# A minibinder for a DUF5615 domain-containing protein

The target was a DUF5615 domain-containing protein from Halobacteriales.

Target sequence: MAQLSFLADEHVKRSYIHALRGNGVDVVAVIEGDRTGQKDDVHLQRSSQRNLVVVTNDDDFVRLAQKQSHTGIVFYSEQNHDPSDFVTAIRRIDRFFSPDDMRNHVEWLENWL

Starting binder sequence: QDVLEALIDKMIEKAIKEFREAKKYFGKGGSSSSFISIFSAKIAALYRRERFLRRKRRRRRRQ

The predicted pose of the binder on its target:
């Protein structure tokens, strides 16, 4: 089963990114690799070019996903997850979904806690 | 309590295996979104039940 690769938008806490990487999850951080201040549709276009699943707490991504094709979104609504819980949910999602399964799909992190 | 959580874990493992095997037979992307949603909802429900059991265990330990 092919492992997912993730793009964490600029609002994803660094503690989540560090915990994900420490547990073997392939994640690219927008702040570390991209110019800040770019709009949500640029992030979706960038993720499609690299086949990355966007991890975001911004529901604007969910609305944008209804308007255009994309390579997958993991959305979370709760902002104060413990980092270990966040990692657990992402790893469960990564275990279940292939990259093809995630295409044009939005999944809620909280379902996997 | 650990026995019930272990059973749910086994059910989750079995459901993931069934999803992967069934996916081999469907092959095409058209019906895959409904198929994915059905199986992901099943898995999410099992995790929700497991969380409920963990919360009961923590509540008892705090008493």
């Amino acid at each position: 089963m092919a492992q997912l690769s993730f793009l964490a938008d600029e609002h994803v806490k660094r503690s989540y990114i560090h915990a994900l990487r420490g547990n073997g999850v392939d994640v690219v951080a927008v702040i570390e690799g991209d110019r800040t201040g770019q709009k949500d549709d640029v992030h979706l276009q960038r993720s499609s070019q690299r086949n990355l699943v966007v991890v975001t707490n911004d529901d604007d991504f969910v609305r944008l996903a209804q308007k255009q094709s994309h390579t997958g979104i993991v959305f979370y609504s709760e902002q104060n997850h413990d980092p270990s819980d966040f990692v657990t949910a992402i790893r469960r999602i990564d275990r279940f979904f292939s990259p093809d399964d995630m295409r044009n799909h939005v999944e809620w992190l909280e379902n996997w806690l | 309590q650990d026995v019930l959580e272990a059973l749910i874990d086994k059910m989750i493992e079995k459901a993931i295996k069934e999803f992967r095997e069934a996916k081999k037979y469907f092959g095409k992307g058209g019906s895959s979104s409904s198929f994915i949603s059905i199986f992901s909802a099943k898995i999410a429900a099992l995790y929700r039940r497991e969380r409920f059991l963990r919360r009961k265990r923590r509540r008892r330990r705090r008493q």

All structures and changes in binding described here were computed, and none was measured.

## Near the target's Arg92 and Asp101

The first mutant carried R54M, in the binder's second helix, where Arg54 lay close to the target's Arg92, another positive residue. Predicted affinity fell sharply relative to the starting design. The mutant could not be placed reliably on the target, so it offered no contacts to inspect. Removing one of two neighboring like charges should ease repulsion, which leaves this result unexplained by the contacts.

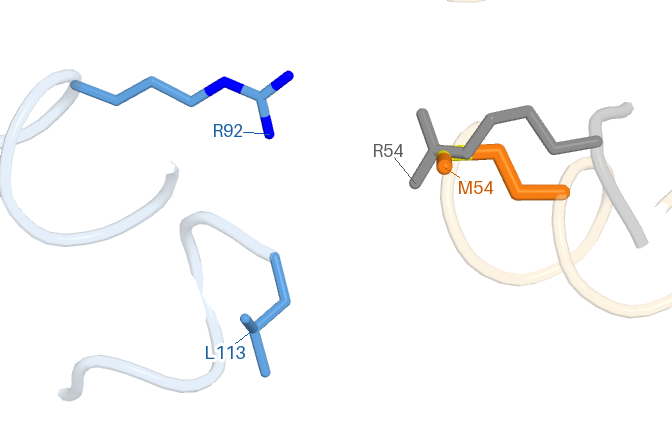
R54M is shown with the target's Arg92 and Leu113, with the old side chain in gray, the new one in orange and target residues in blue. These views use one predicted model apiece and draw its polar contacts as dashes; the discussion ignores those that don't recur across predictions.

K23I changed a lysine in the binder's first helix that rested against the target's Asp101 and formed a salt bridge with it. Predicted binding was much weaker, and the position of the binder became uncertain. Isoleucine has no charge to offer a carboxylate, so loss of the salt bridge was a likely cause.

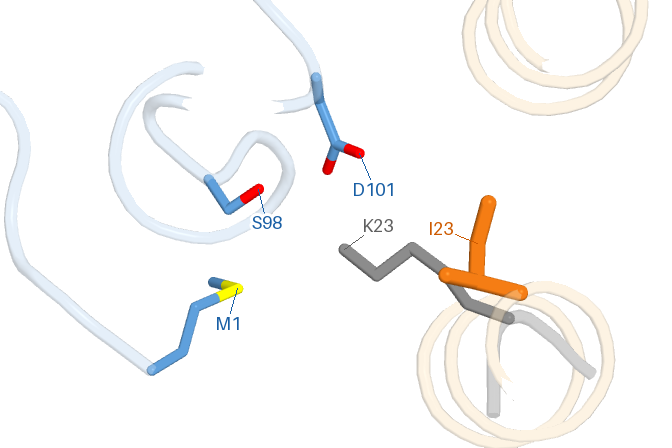
K23I is shown with the target's Met1, Ser98 and Asp101.

## Around the target's Arg95, Phe96 and Phe97

I16K+S40L altered both binder helices. Ile16 had lain against the target's Arg95, and Ser40 against its Phe96 and Phe97. The pair caused a large decrease in predicted affinity and left no dependable model of the complex. Lysine may have been repelled by Arg95, or leucine may have fitted poorly in the serine's place, but the two effects could not be separated.

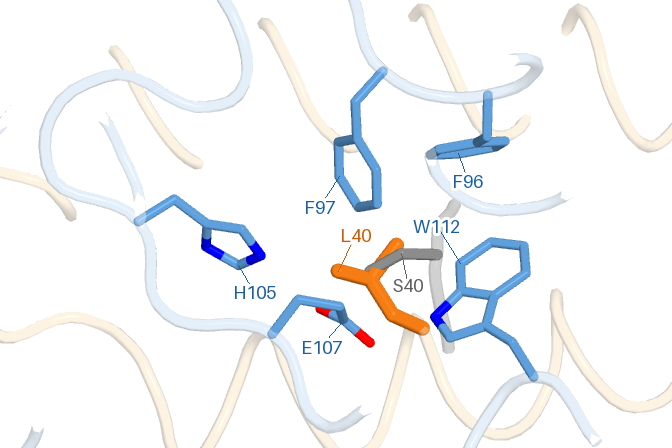
S40L is shown with the target's Phe96, Phe97, Glu107 and Trp112.

F19L replaced a ring in the binder's first helix that touched the target's Phe96 and Asp101. Predicted affinity dropped steeply, and no binding arrangement could be trusted. Leucine is hydrophobic too, but it is smaller and lacks a flat aromatic face, so it may have covered Phe96 less well.

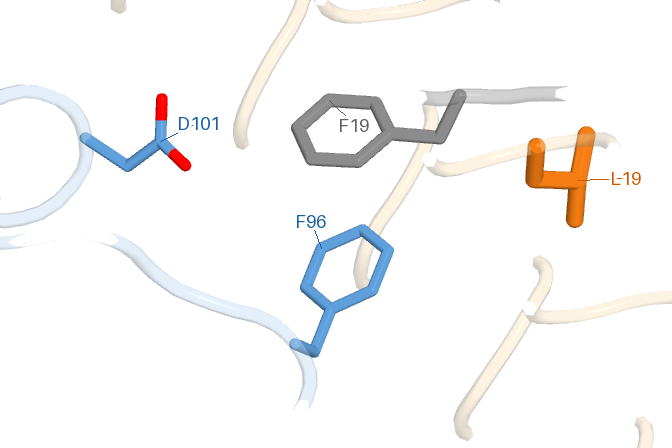
F19L is shown with the target's Phe96 and Asp101.

S40N changed only the binder serine beside the target's Phe96 and Phe97. Predicted binding became far weaker, with no clear placement of the binder. An amide is costly to bury without hydrogen-bond partners, and asparagine is also less suited to helices than most residues. Either could have contributed.

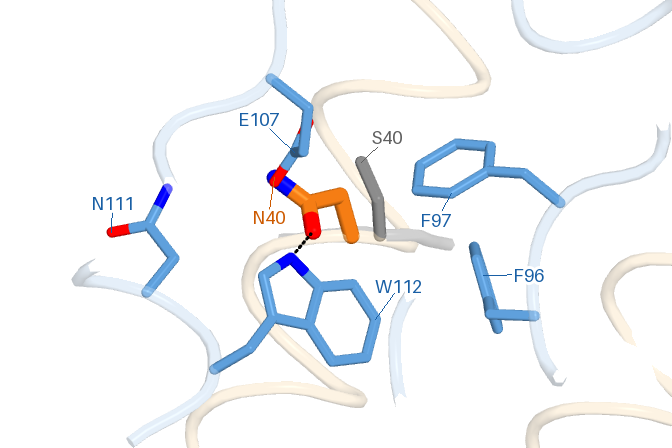
S40N is shown with the target's Phe96, Phe97, Glu107, Asn111 and Trp112.

With F19M, methionine took the place of the binder ring that met the target's Phe96 and Asp101. The result was a large fall in predicted affinity and an unresolved binding geometry. A flexible hydrophobic chain can adapt to many pockets, but here it apparently could not substitute for a rigid ring.

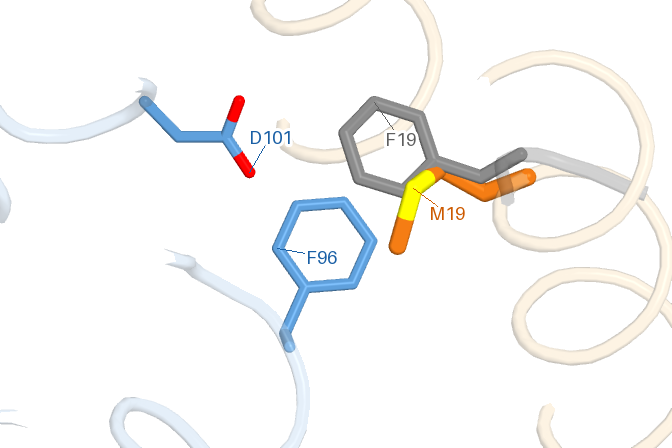
F19M is shown with the target's Phe96 and Asp101.

F19I put a branched side chain at the same binder position, again removing the phenylalanine next to the target's Phe96 and Asp101. Predicted affinity decreased greatly, and the model gave no reliable interface. Three nonaromatic replacements had now behaved alike, suggesting that the size or shape of the ring mattered beyond its hydrophobicity.

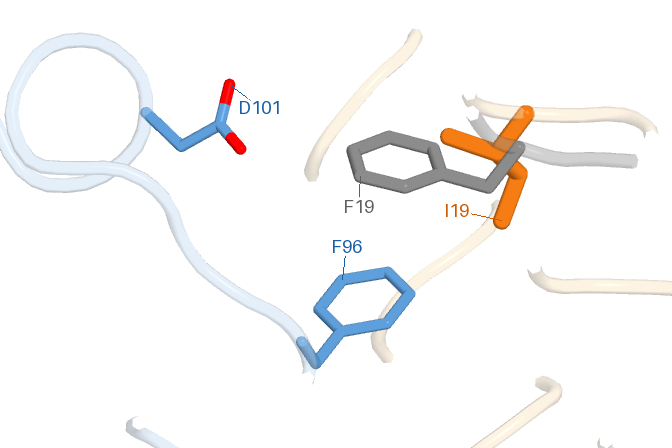
F19I is shown with the target's Phe96 and Asp101.

I36L+S40Q changed residues one turn apart in the binder's second helix. Ile36 had contacted the target's Phe97 and Asp101, while Ser40 touched Phe96 and Phe97. This mutant had much weaker predicted binding and no well-defined position on the target. Leucine branches differently from isoleucine, and glutamine brings a polar amide toward the rings, so either mutation might have disturbed the fit. The working design was still the starting sequence.

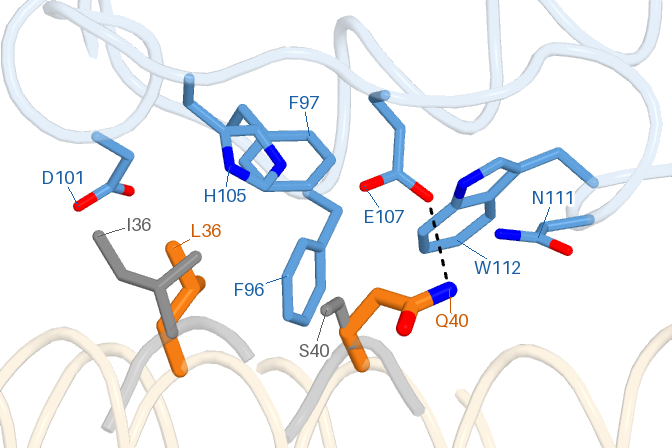
I36L+S40Q is shown with the target's Phe96, Phe97, Asp101, Glu107 and Trp112.

F39Y added a hydroxyl to a ring in the binder's second helix that lay against the target's Phe96. Predicted affinity increased, and this mutant became the working design. Tyr39 kept the contact with Phe96, while farther along the helix Arg51 lost its hydrogen bond to the backbone of the target's Leu113. Tyrosine preserves aromatic packing and has a tip better suited to water, but no new contact accounted for the gain.

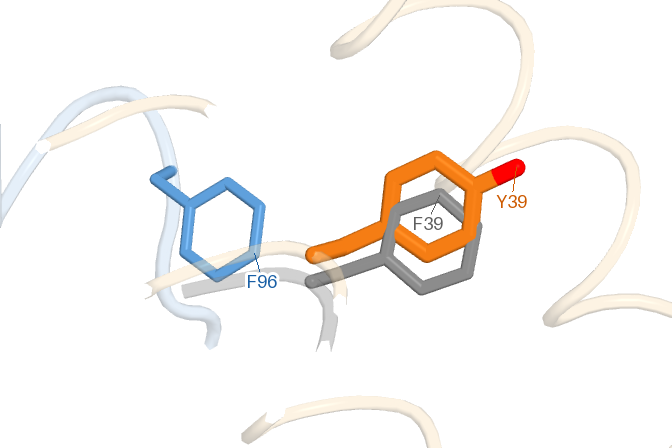
F39Y is shown with the target's Phe96.

S40R was made in this new working design, where the binder's Ser40 touched the target's Phe96, Phe97 and Trp112. Predicted affinity fell a long way, although the contacts could still be read. Arg40 lay against Phe96, Phe97 and Glu107 and formed a salt bridge with Glu107, but no longer touched Trp112. Elsewhere, the binder's Glu13 lost its salt bridge to the target's Arg95, and the binder's Ala44 lost contact with the target's Asn111. Accommodating the long side chain may have shifted the binder, at a cost greater than the value of the new charge pair.

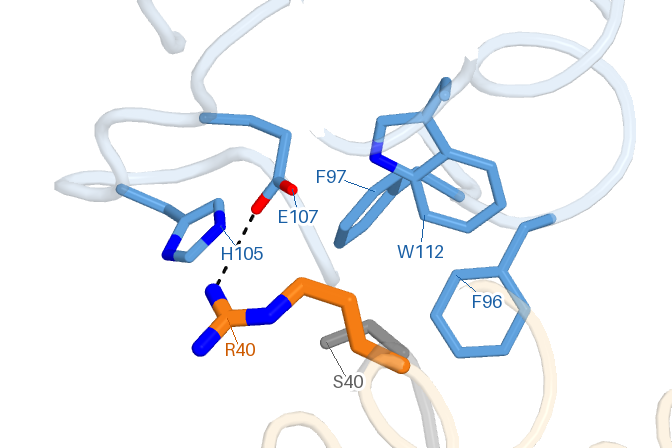
S40R is shown with the target's Phe96, Phe97, Glu107 and Trp112.

E13L+I36Y replaced the binder glutamate that paired with the target's Arg95, along with the isoleucine that touched its Phe97 and Asp101. Predicted binding was far weaker than for the working design, and the complex could not be modelled with confidence. Leucine cannot form the salt bridge, and tyrosine needs more room than isoleucine, but neither mutation was tested alone.

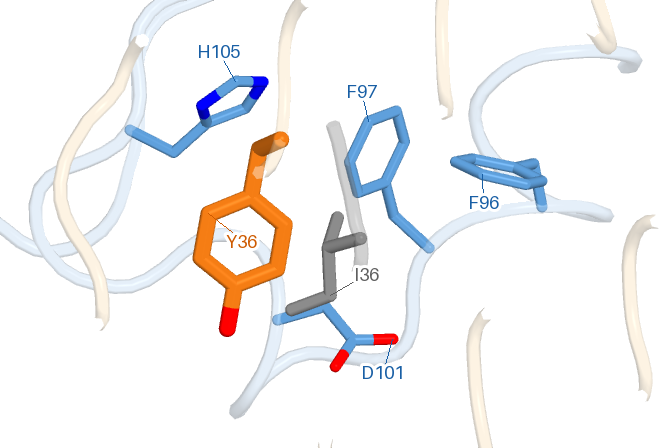
I36Y is shown with the target's Phe96, Phe97, Asp101 and His105.

## Along the target's C-terminal residues

S40R+A44I enlarged two small residues on the same face of the binder's second helix. In the working design, Ser40 touched the target's Phe96, Phe97 and Trp112, and Ala44 touched its Asn111 and Trp112. Predicted affinity rose, and both mutations were carried forward alongside F39Y.

Arg40 lay against Phe96 and Trp112 and made a salt bridge with Glu107, while Ile44 retained both of the alanine's partners. The binder's Arg48 gained a hydrogen bond to Asn111, and its Ile36 exchanged contact with Phe97 for contact with Phe96. The binder's Ile43 no longer touched Trp112, and its Lys23 stopped packing against Asp101, though their salt bridge remained.

This mutant differed from the S40R mutant only by A44I, so isoleucine made the difference when Arg40 was present. Its larger hydrophobic surface may have kept the helix seated on Asn111 and Trp112 while the arginine reached Glu107. Whether A44I would have helped beside Ser40 was not tested.

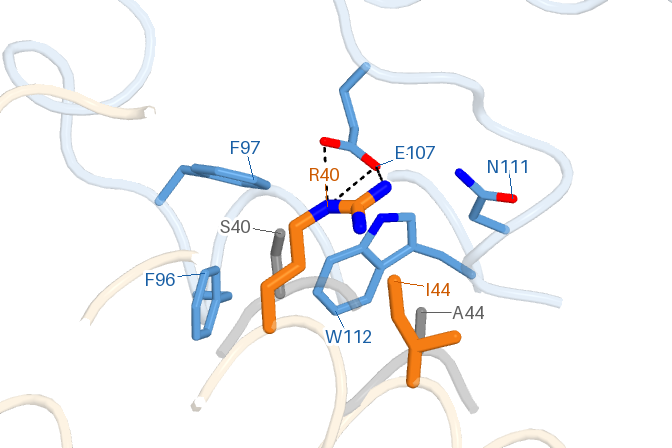
S40R+A44I is shown with the target's Phe96, Phe97, Glu107, Asn111 and Trp112.

R20L+R51F removed two binder arginines. Arg20 had made a hydrogen bond to the backbone of the target's Arg95, despite their like charges, and Arg51 had rested on the target's Leu113. A large decrease in predicted affinity followed, with no trustworthy placement of the binder. Leucine's side chain cannot donate that hydrogen bond, which offered one explanation, but the phenylalanine could also have been responsible.

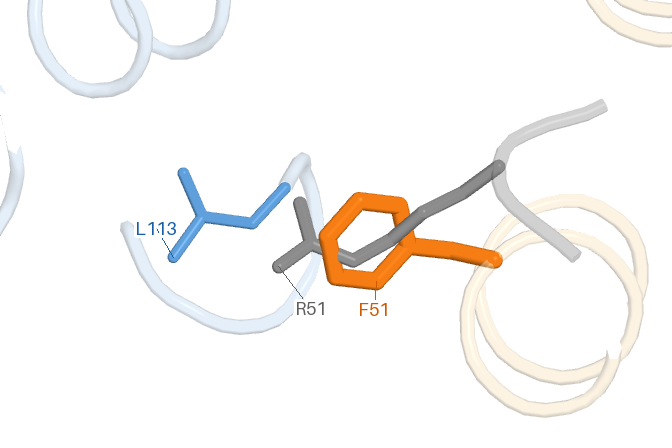
R51F is shown with the target's Leu113.

## Outside the contact surface

F35V changed a residue in the binder's second helix that had no consistent contact with the target. Predicted binding was stronger, and the mutation joined the working design. Val35 made no regular contact either, so the interface did not explain the gain. The smaller side chain may have altered how the binder's own helices sat together.

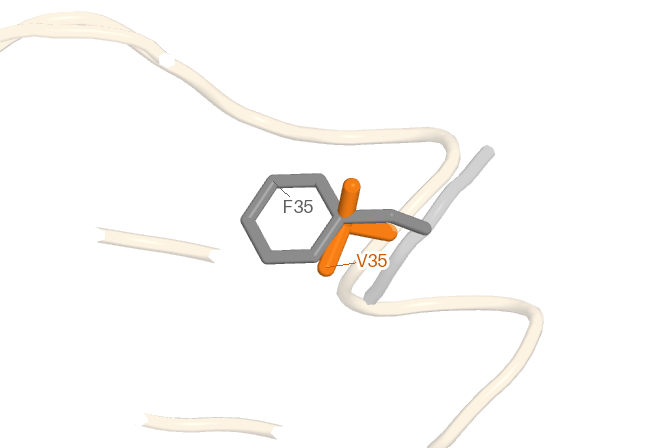
F35V is shown, with no target residue near enough to be drawn.

K28P lay in the loop between the binder's helices, where the lysine had no lasting partner on the target. Predicted affinity was essentially unchanged, and the working design kept Lys28. Proline also stayed clear of the target, and the loop apparently tolerated its more restricted backbone.

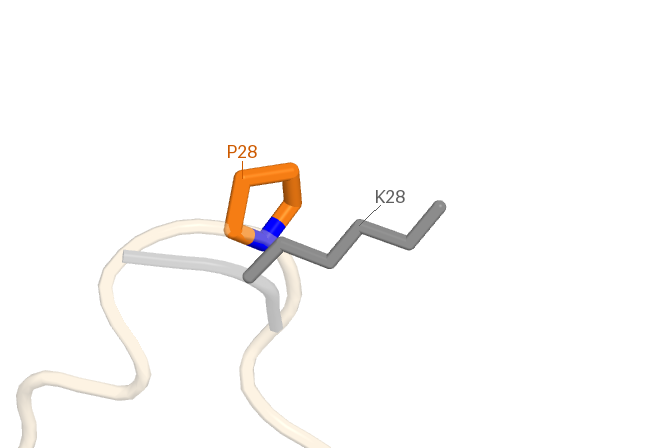
K28P is shown, with no target residue within drawing range.

R59A shortened a side chain near the end of the binder's second helix that did not regularly touch the target. Predicted binding stayed about the same, and the mutation was not kept. Alanine likewise made no steady contact and is well suited to helices, which probably explains why it was tolerated.

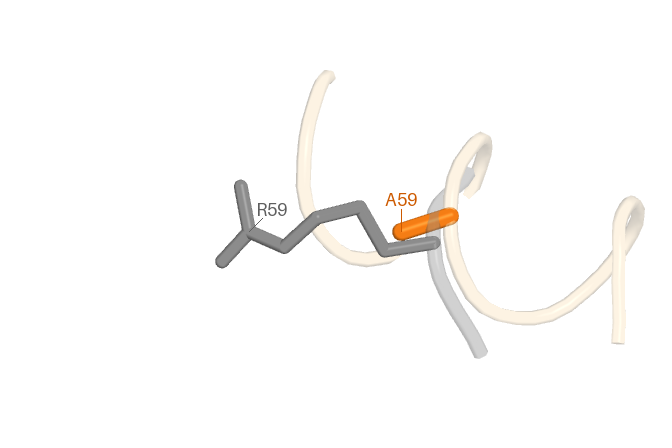
R59A is shown, with no target residue close by.

## Between the target's Phe96, Glu107 and Trp112

R40I replaced the binder arginine that lay against the target's Phe96, Glu107 and Trp112 and formed the salt bridge with Glu107. Predicted affinity fell sharply, the binding arrangement became uncertain, and the working design kept Arg40. Arginine can lay its long chain along aromatic rings and still present a charge to a carboxylate, whereas isoleucine offers only the hydrophobic part. That dual role probably mattered here, although the earlier mutants showed that arginine was favored only with Ile44 beside it.

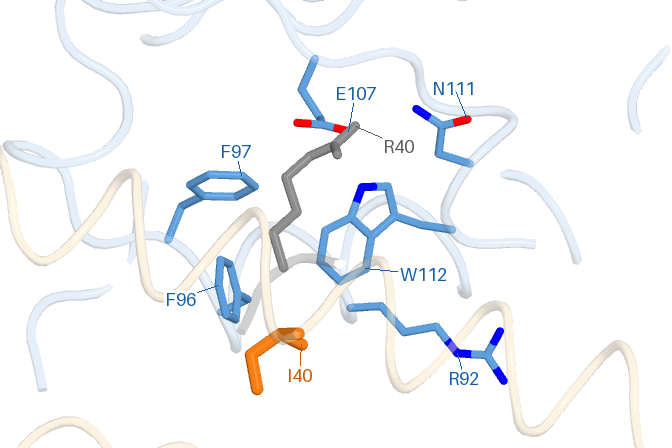
R40I is overlaid on the earlier design's pose, with the target's Phe96, Phe97, Glu107, Asn111 and Trp112.

## The complex as a whole

The best design carried F35V+F39Y+S40R+A44I. Its predicted binding was far stronger than that of the starting design, and its interface was modelled with confidence.

Final binder sequence: QDVLEALIDKMIEKAIKEFREAKKYFGKGGSSSSVISIYRAKIIALYRRERFLRRKRRRRRRQ

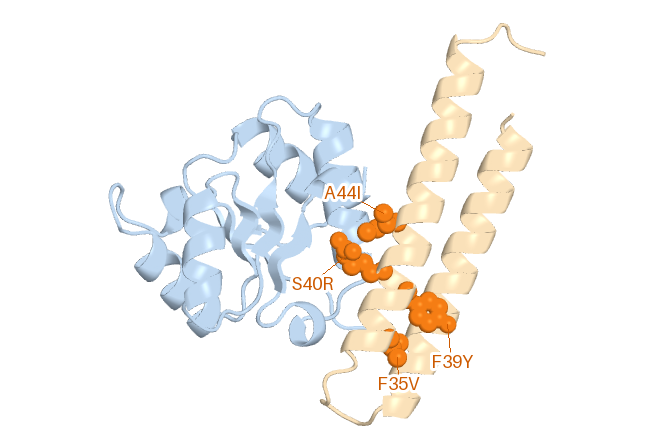
The final complex is shown with the target in pale blue, the binder in pale orange and the side chains that differ from the start as orange spheres.

## What the predictions favor

The predictions favor a hydrophobic cluster around the target's Phe96, formed in the final model by the binder's Phe19, Ile36, Tyr39, Ile43 and the chain of Arg40. Position 19 appears to need its ring, and position 39 prefers tyrosine to phenylalanine. Toward the target's C-terminus, they favor arginine at 40 to reach Glu107, paired with isoleucine at 44 against Asn111 and Trp112. Away from the interface, valine is preferred to phenylalanine at 35, while positions 28 and 59 each tolerated the one change tried.

Around this core, the predictions support keeping the binder's Lys23 opposite the target's Asp101. The final model also placed the binder's Ile16 and Arg20 at Arg95, Tyr47 against Arg92 and Trp112, Arg48 at Asn111 and Arg51 on Leu113, though none of these was mutated alone.

The changes to avoid are leucine, methionine or isoleucine at 19, isoleucine at 23, and asparagine or isoleucine at 40, as well as arginine at 40 while 44 is still alanine. The predictions also argue against exchanging Arg54 for methionine, even though doing so would remove a like charge near the target's Arg92.